# Side-chain review of a minibinder against a Dietzia oxygenase-domain protein

The target is an ER-bound oxygenase mpaB/mpaB'/Rubber oxygenase catalytic domain-containing protein from Dietzia, possibly a single domain of it.

Target sequence: MTGASTAGPGLIEHLRSRQFLFMLPRAVSLQLMHPAISAAILEHSPSPGFVWLHKQRSVPPTIAMAFDPHPETWIPRRIVVTHDTIRGTEADGNRYHSLDPEVFHFQHATYVDSLFETITRFRGPLGTEERRALYDRCCSWYRAYGISETPLPATVDDFDSYFRDQTGKLAVTPALTRYRGQLLRPRQWWPAAVPSGAIRTFLHPVAARALGVRPSAIDRAVSAAFTSASSLR

Starting binder, 84 residues: MTEEELEEAYSGMNRIVKVLEKNSGSREAREKAREIFEETFSYMKRKGASEEEIEEFKFSFRQTLSFFDNAEEILAYLEDALER

Structure prediction before any mutation:
Amino acid sequence: MTGASTAGPGLIEHLRSRQFLFMLPRAVSLQLMHPAISAAILEHSPSPGFVWLHKQRSVPPTIAMAFDPHPETWIPRRIVVTHDTIRGTEADGNRYHSLDPEVFHFQHATYVDSLFETITRFRGPLGTEERRALYDRCCSWYRAYGISETPLPATVDDFDSYFRDQTGKLAVTPALTRYRGQLLRPRQWWPAAVPSGAIRTFLHPVAARALGVRPSAIDRAVSAAFTSASSLR
Amino acid sequence: MTEEELEEAYSGMNRIVKVLEKNSGSREAREKAREIFEETFSYMKRKGASEEEIEEFKFSFRQTLSFFDNAEEILAYLEDALER
Repeated sequence: MTGASTAGPGLIEHLRSRQFLFMLPRAVSLQLMHPAISAAILEHSPSPGFVWLHKQRSVPPTIAMAFDPHPETWIPRRIVVTHDTIRGTEADGNRYHSLDPEVFHFQHATYVDSLFETITRFRGPLGTEERRALYDRCCSWYRAYGISETPLPATVDDFDSYFRDQTGKLAVTPALTRYRGQLLRPRQWWPAAVPSGAIRTFLHPVAARALGVRPSAIDRAVSAAFTSASSLR
Repeated sequence: MTEEELEEAYSGMNRIVKVLEKNSGSREAREKAREIFEETFSYMKRKGASEEEIEEFKFSFRQTLSFFDNAEEILAYLEDALER
């Protein structure tokens, strides 16, 4: 017996929740730790508000793409074109291109990780079948971009291994250092509504260590109150 | 538009979030949100925003509104402005 009302396909709807947007500091801090992404962002020498300006422009179409029945529409094309213009040289001298499937998939993977975390924190723990079904929908989401599937893990267990391996390679980057303040105390868009203490608890452990962040008991209490007040429907 | 001009335009959206987060069910909040949208849209036109930049802003604006409990009412109230 399984309740049709608990099916994994409904869980993808949480991409369209405020709570997913509240979790963005988790995803974005990991993205800024990626050498290729860091280099791409710093090439523009952007304003202090650049990170959230960029996300205000890029995240909404990325979310909408998960629900577009026609992946060849303008939404994936707009995202691809935006990323195609972002190129640079990593701190170690290697050239990069943001449409490199490995780099692009890593960015997607941080949103997958954040979606799972959003549901867990604001709704409740995911069961095994819920995790599998949600991951299958996240693969469909990735496929809508129409780029190479080579980096795409086949199962949620493969994704967990992939994400652990990828995050284990991350280190402090110039972009992470430059935008530490915006990540920890956002002033713009939906993340600005999140208490700083909750943000500290939302960070992925690798990013928290890189940022020198250790959530306190008070932070955990603030986070619990915030998540309770902002429960997913 | 320059990055600075885009940042200014998108700051309007941050203000709309704050207004509606407090008072999403009130007519005054919806009227204020419309005022902010129209000021932002006018600003973008004056700064020579491309068709793509305008459509991107409208898309992000619609998404932002969709997160409020009374999203359908808010979007209906702003429909003529959003279709411009």

The site combines a helical stretch carrying Q56, R57, P60 and P61, a patch from R16 to L21, and the tryptophans W189 and W190. The binder meets it with helices 1 and 3. Every effect on binding described here is assessed from computed models of the complex, and neither structures nor outcomes are measured. Each design is compared with the best one so far, called the reference.

## 1. S60I

S60I is a large predicted gain and becomes the reference. On binder helix 3, serine hydrogen-bonds to the backbone of target Q56 and touches P60. Isoleucine instead lies against target R57 and P61, suggesting that nonpolar bulk is worth more here than the hydrogen bond.

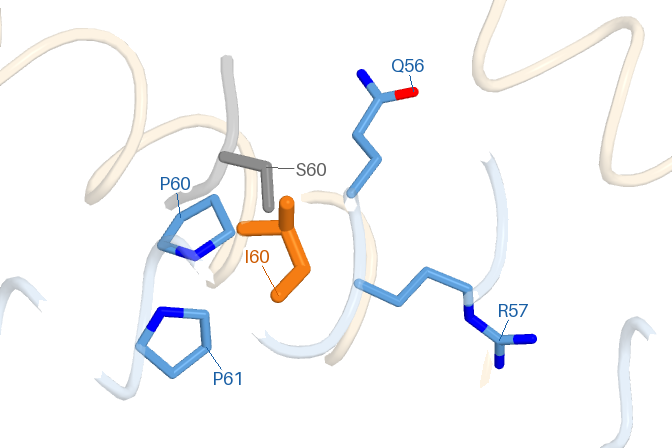
S60I beside target Q56, R57, P60 and P61, with the old side chain gray, the new one orange and target residues blue. Only one of the repeated predictions is pictured each time, with dashes for its possible hydrogen bonds; the discussion ignores those that don't recur across predictions.

## 2. I60T

I60T is predicted to destabilize the complex, so isoleucine stays. Threonine touches target P60 but gives up R57 and P61. Both side chains are β-branched, so isoleucine's advantage probably involves its greater size and hydrophobicity.

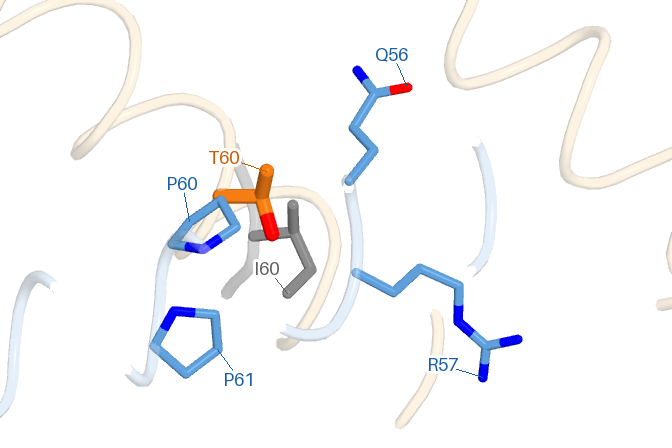
I60T with target Q56, R57, P60 and P61.

## 3. E3T/V17M

E3T/V17M is computed to be favorable, and both helix 1 changes carry forward. Threonine retains glutamate's contacts with target S47 and F50, while methionine loses valine's contact with target W190 and finds no steady partner. Elsewhere, the backbone of binder Y10 gains a hydrogen bond to target Q56. The contacts offer no clear explanation, and neither change can be credited alone.

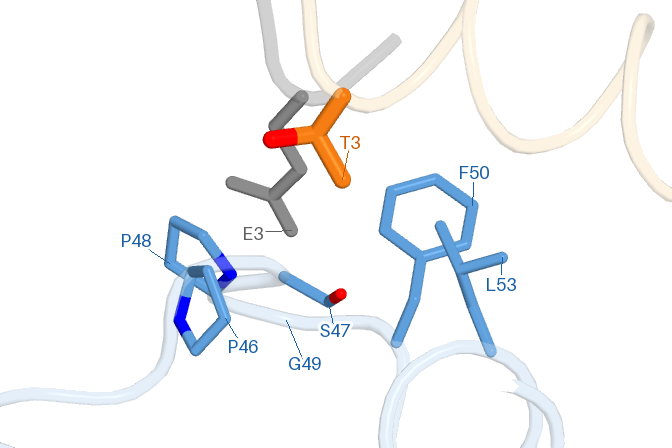
E3T near target S47, F50 and L53.

## 4. S66Q

S66Q leaves predicted binding about the same and is not kept. On helix 3, serine only grazes target R16 and A64, and the longer glutamine merely brushes R16.

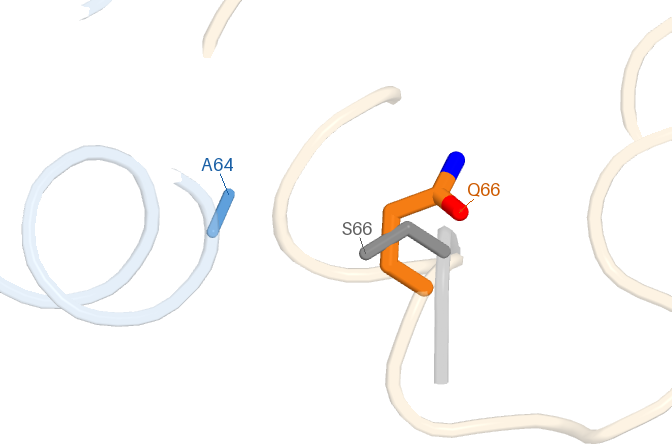
S66Q with target A64.

## 5. E56K

E56K gives a poorer predicted binder, and glutamate is retained. Its salt bridge from helix 3 to target R57 is replaced by two neighboring positive charges, whose repulsion is the likely cause. The binder also shifts, and its E21 loses a salt bridge to target R18.

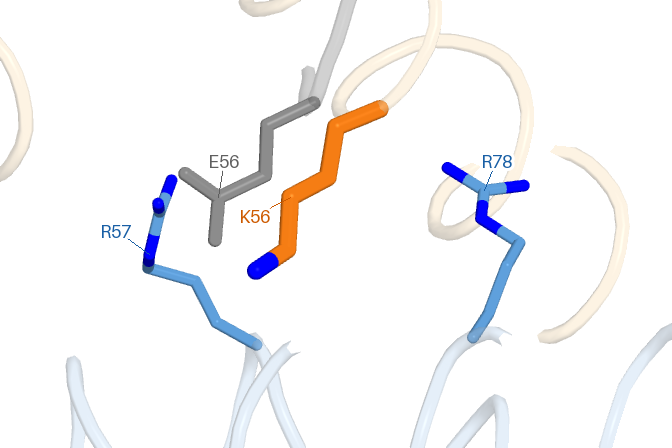
E56K with target R57 and R78.

## 6. Q63F

Q63F is predicted to stabilize the complex and joins the reference. On helix 3, glutamine rests against target P60, P61 and A64, whereas phenylalanine reaches L21, P60, I63 and W189. This nonpolar cluster plausibly suits an aromatic ring better than an amide. The binder also repositions, bringing its M17 against target W189 and W190 and letting its N14 hydrogen-bond to the W189 backbone.

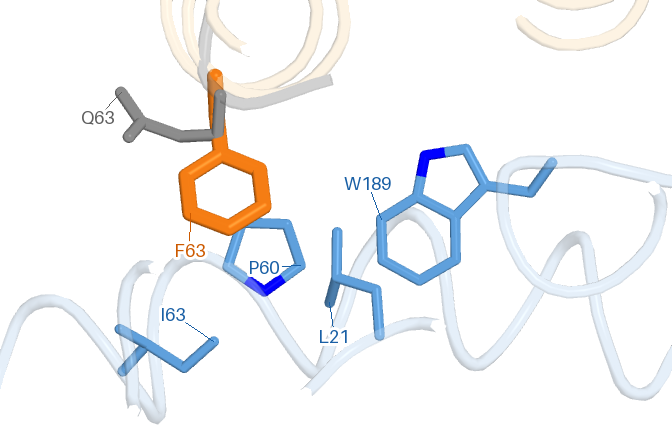
Q63F among target L21, P60, I63 and W189, with the old binder superimposed on the new pose.

## 7. M13I/N14F

M13I/N14F is computed to be neutral, and the reference stands. On helix 1, position 13 stays at the fringe of target Q56. Phenylalanine exchanges asparagine's hydrogen bonds to target Q56, Q188 and the W189 backbone for packing against Q188 and A192, which may offset their loss.

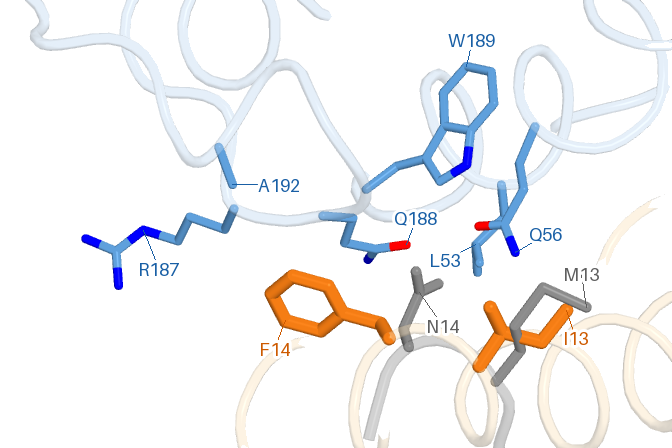
M13I/N14F near target Q56, Q188, W189 and A192.

## 8. M13N/F68V

M13N/F68V brings no clear predicted gain or loss and is set aside. Binder N13 gains a hydrogen bond to target Q56 while binder N14 loses its own, possibly an even trade. At binder loop position 68, valine touches target W190 as phenylalanine does, so a ring seems unnecessary.

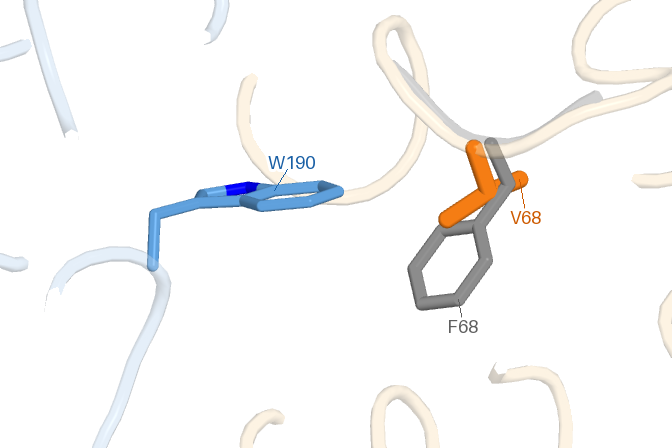
F68V with target W190.

## 9. M13Q

With M13Q, predicted binding is essentially unchanged, so methionine stays. Glutamine turns a glancing contact with target Q56 into a hydrogen bond, but binder E52 loses its salt bridge to target R77. The new bond may add little because both amides can also bond to water.

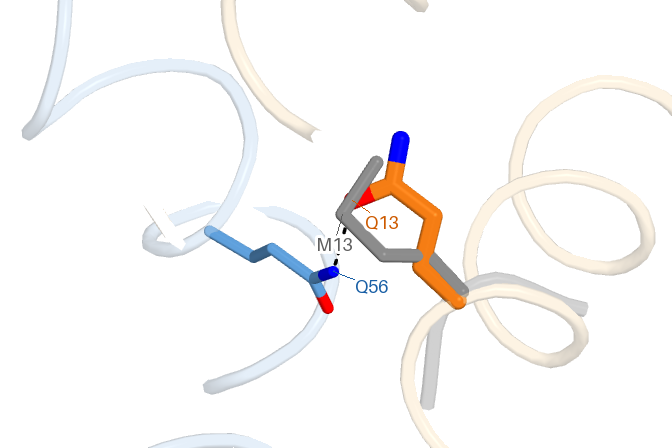
M13Q with target Q56.

## 10. E7A

E7A makes little computed difference and is not adopted. On helix 1, glutamate lies against target P46 and F50, while alanine scarcely reaches L53. Those glutamate contacts appear dispensable, although new packing between binder Y10 and target L53 may compensate.

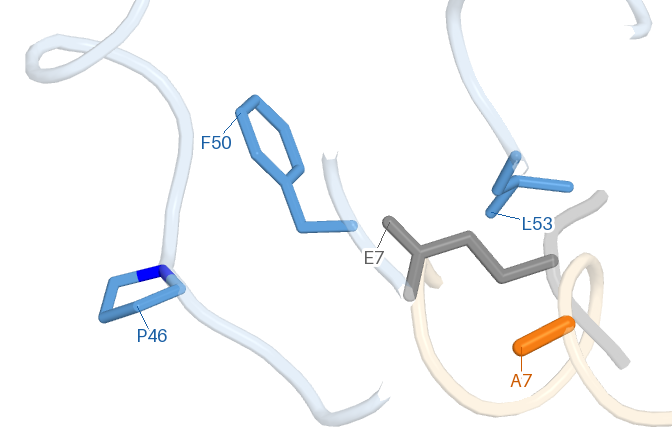
E7A near target P46, F50 and L53.

## 11. I60L/F68W

I60L/F68W is a predicted loss, and neither change is kept. Leucine holds target R57 and P60 but drops isoleucine's contact with Q56, while tryptophan, like phenylalanine, meets target W190. Binder E52, E56 and F59 also lose contacts with target W74 or R77. Altered branching or extra bulk could unsettle helix 3, but the two cannot be separated here.

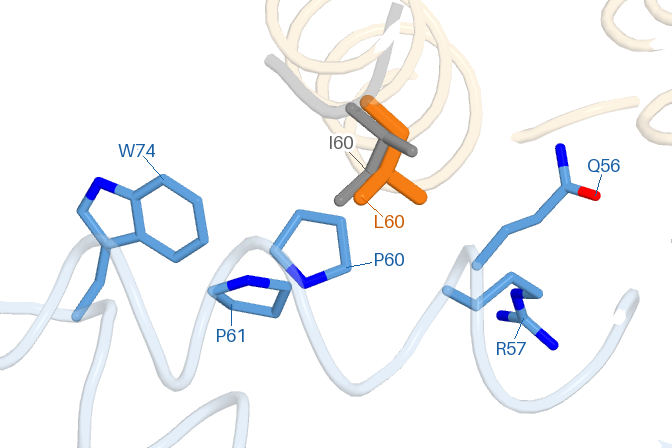
I60L with target Q56, R57, P60, P61 and W74.

## 12. S11G/N14T/E56Y

S11G/N14T/E56Y is a comparable predicted binder, leaving the reference in place. Glycine removes a marginal contact with target L53. Threonine keeps the hydrogen bond to the target W189 backbone but not those to Q56 and Q188. Tyrosine replaces salt bridges to target R57 and R78 with packing against both and a bond to the R57 backbone. In this combination, binder position 56 apparently needs no negative charge.

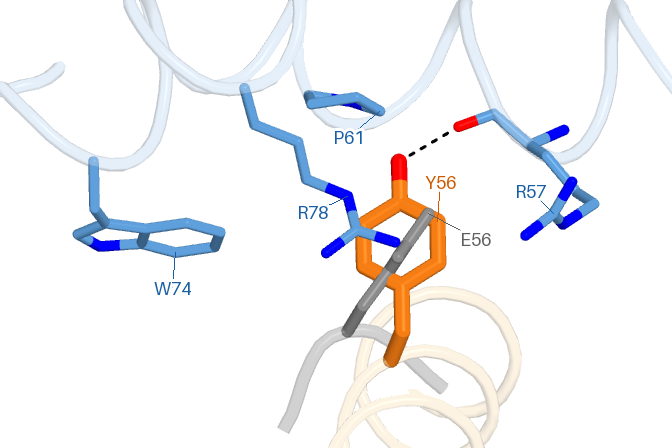
E56Y among target R57, P61, W74 and R78.

## 13. M17V

M17V, a return to the starting residue, is predicted to be neutral, and methionine remains. Valine keeps the contact with target W190 and loses that with W189, so methionine's extra reach seems to matter little in this background.

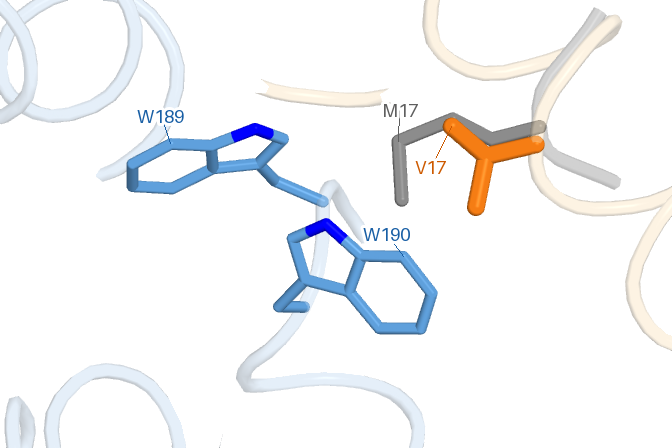
M17V with target W189 and W190.

## 14. K18R

K18R has no appreciable computed effect and is not carried forward. From helix 1, lysine skims target R187, whereas arginine hydrogen-bonds to its backbone. The cost of ordering a flexible side chain may cancel the benefit.

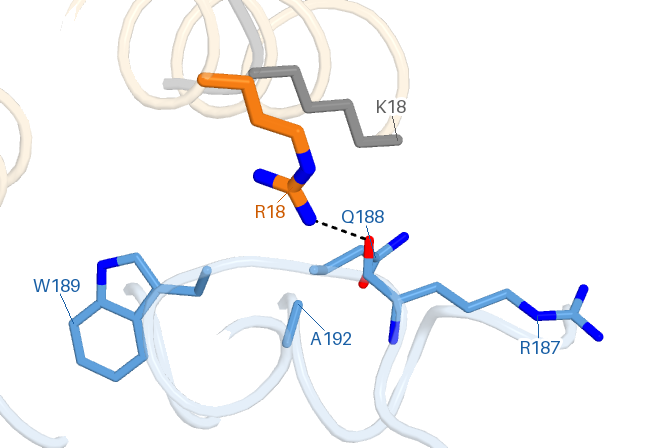
K18R near target R187, Q188, W189 and A192.

## 15. T3E/M13Q/F61L

T3E/M13Q/F61L is a better predicted binder and becomes the reference. Binder T3 has no steady partner, but the restored glutamate forms a salt bridge with target R57. Glutamine again hydrogen-bonds to target Q56, and position 61 on helix 3 makes no lasting target contact with either residue.

M13Q alone is neutral, which points to the other changes or their combination. The salt bridge is a plausible but unisolated contributor. It also depends on context, since before design 3 the same glutamate lies against target S47 and F50.

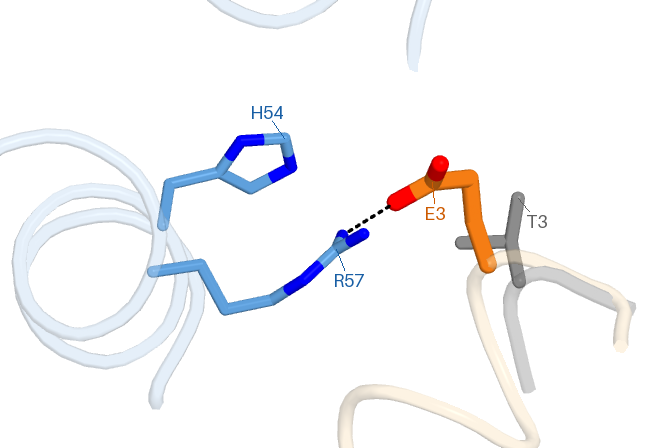
T3E with target H54 and R57.

## What the target wants from a binder

Design 15 is the best overall, a large predicted gain over the start, from which it differs by M13Q/V17M/S60I/F61L/Q63F.

Final sequence: MTEEELEEAYSGQNRIMKVLEKNSGSREAREKAREIFEETFSYMKRKGASEEEIEEFKFILRFTLSFFDNAEEILAYLEDALER

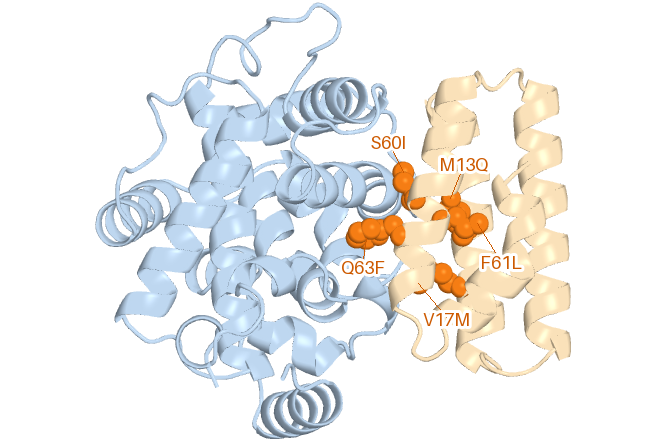
The final complex, with the target pale blue, the binder pale orange and side chains that differ from the start as orange spheres.

The predictions favor a hydrophobic face on binder helix 3. The clearest evidence supports isoleucine at 60, against target Q56, R57 and P60, and phenylalanine at 63, against target L21, P60, I63 and W189. Binder Y10, F59 and F67 extend the packing, though they are never varied.

Around this core, the models favor side chains compatible with arginine: binder E3, E52 and E56 pair with target R57, R77 and R78, respectively. Tyrosine at 56 is tolerated alongside other changes. Binder Q13 and N14 supply hydrogen bonds and M17 covers the target tryptophans, but all three accept alternatives, as do binder positions 7, 18 and 66.

The predictions argue against small polar residues at binder position 60, positive charge at 56, and the I60L/F68W pair. An added hydrogen bond at the edge of the site brings no predicted gain by itself.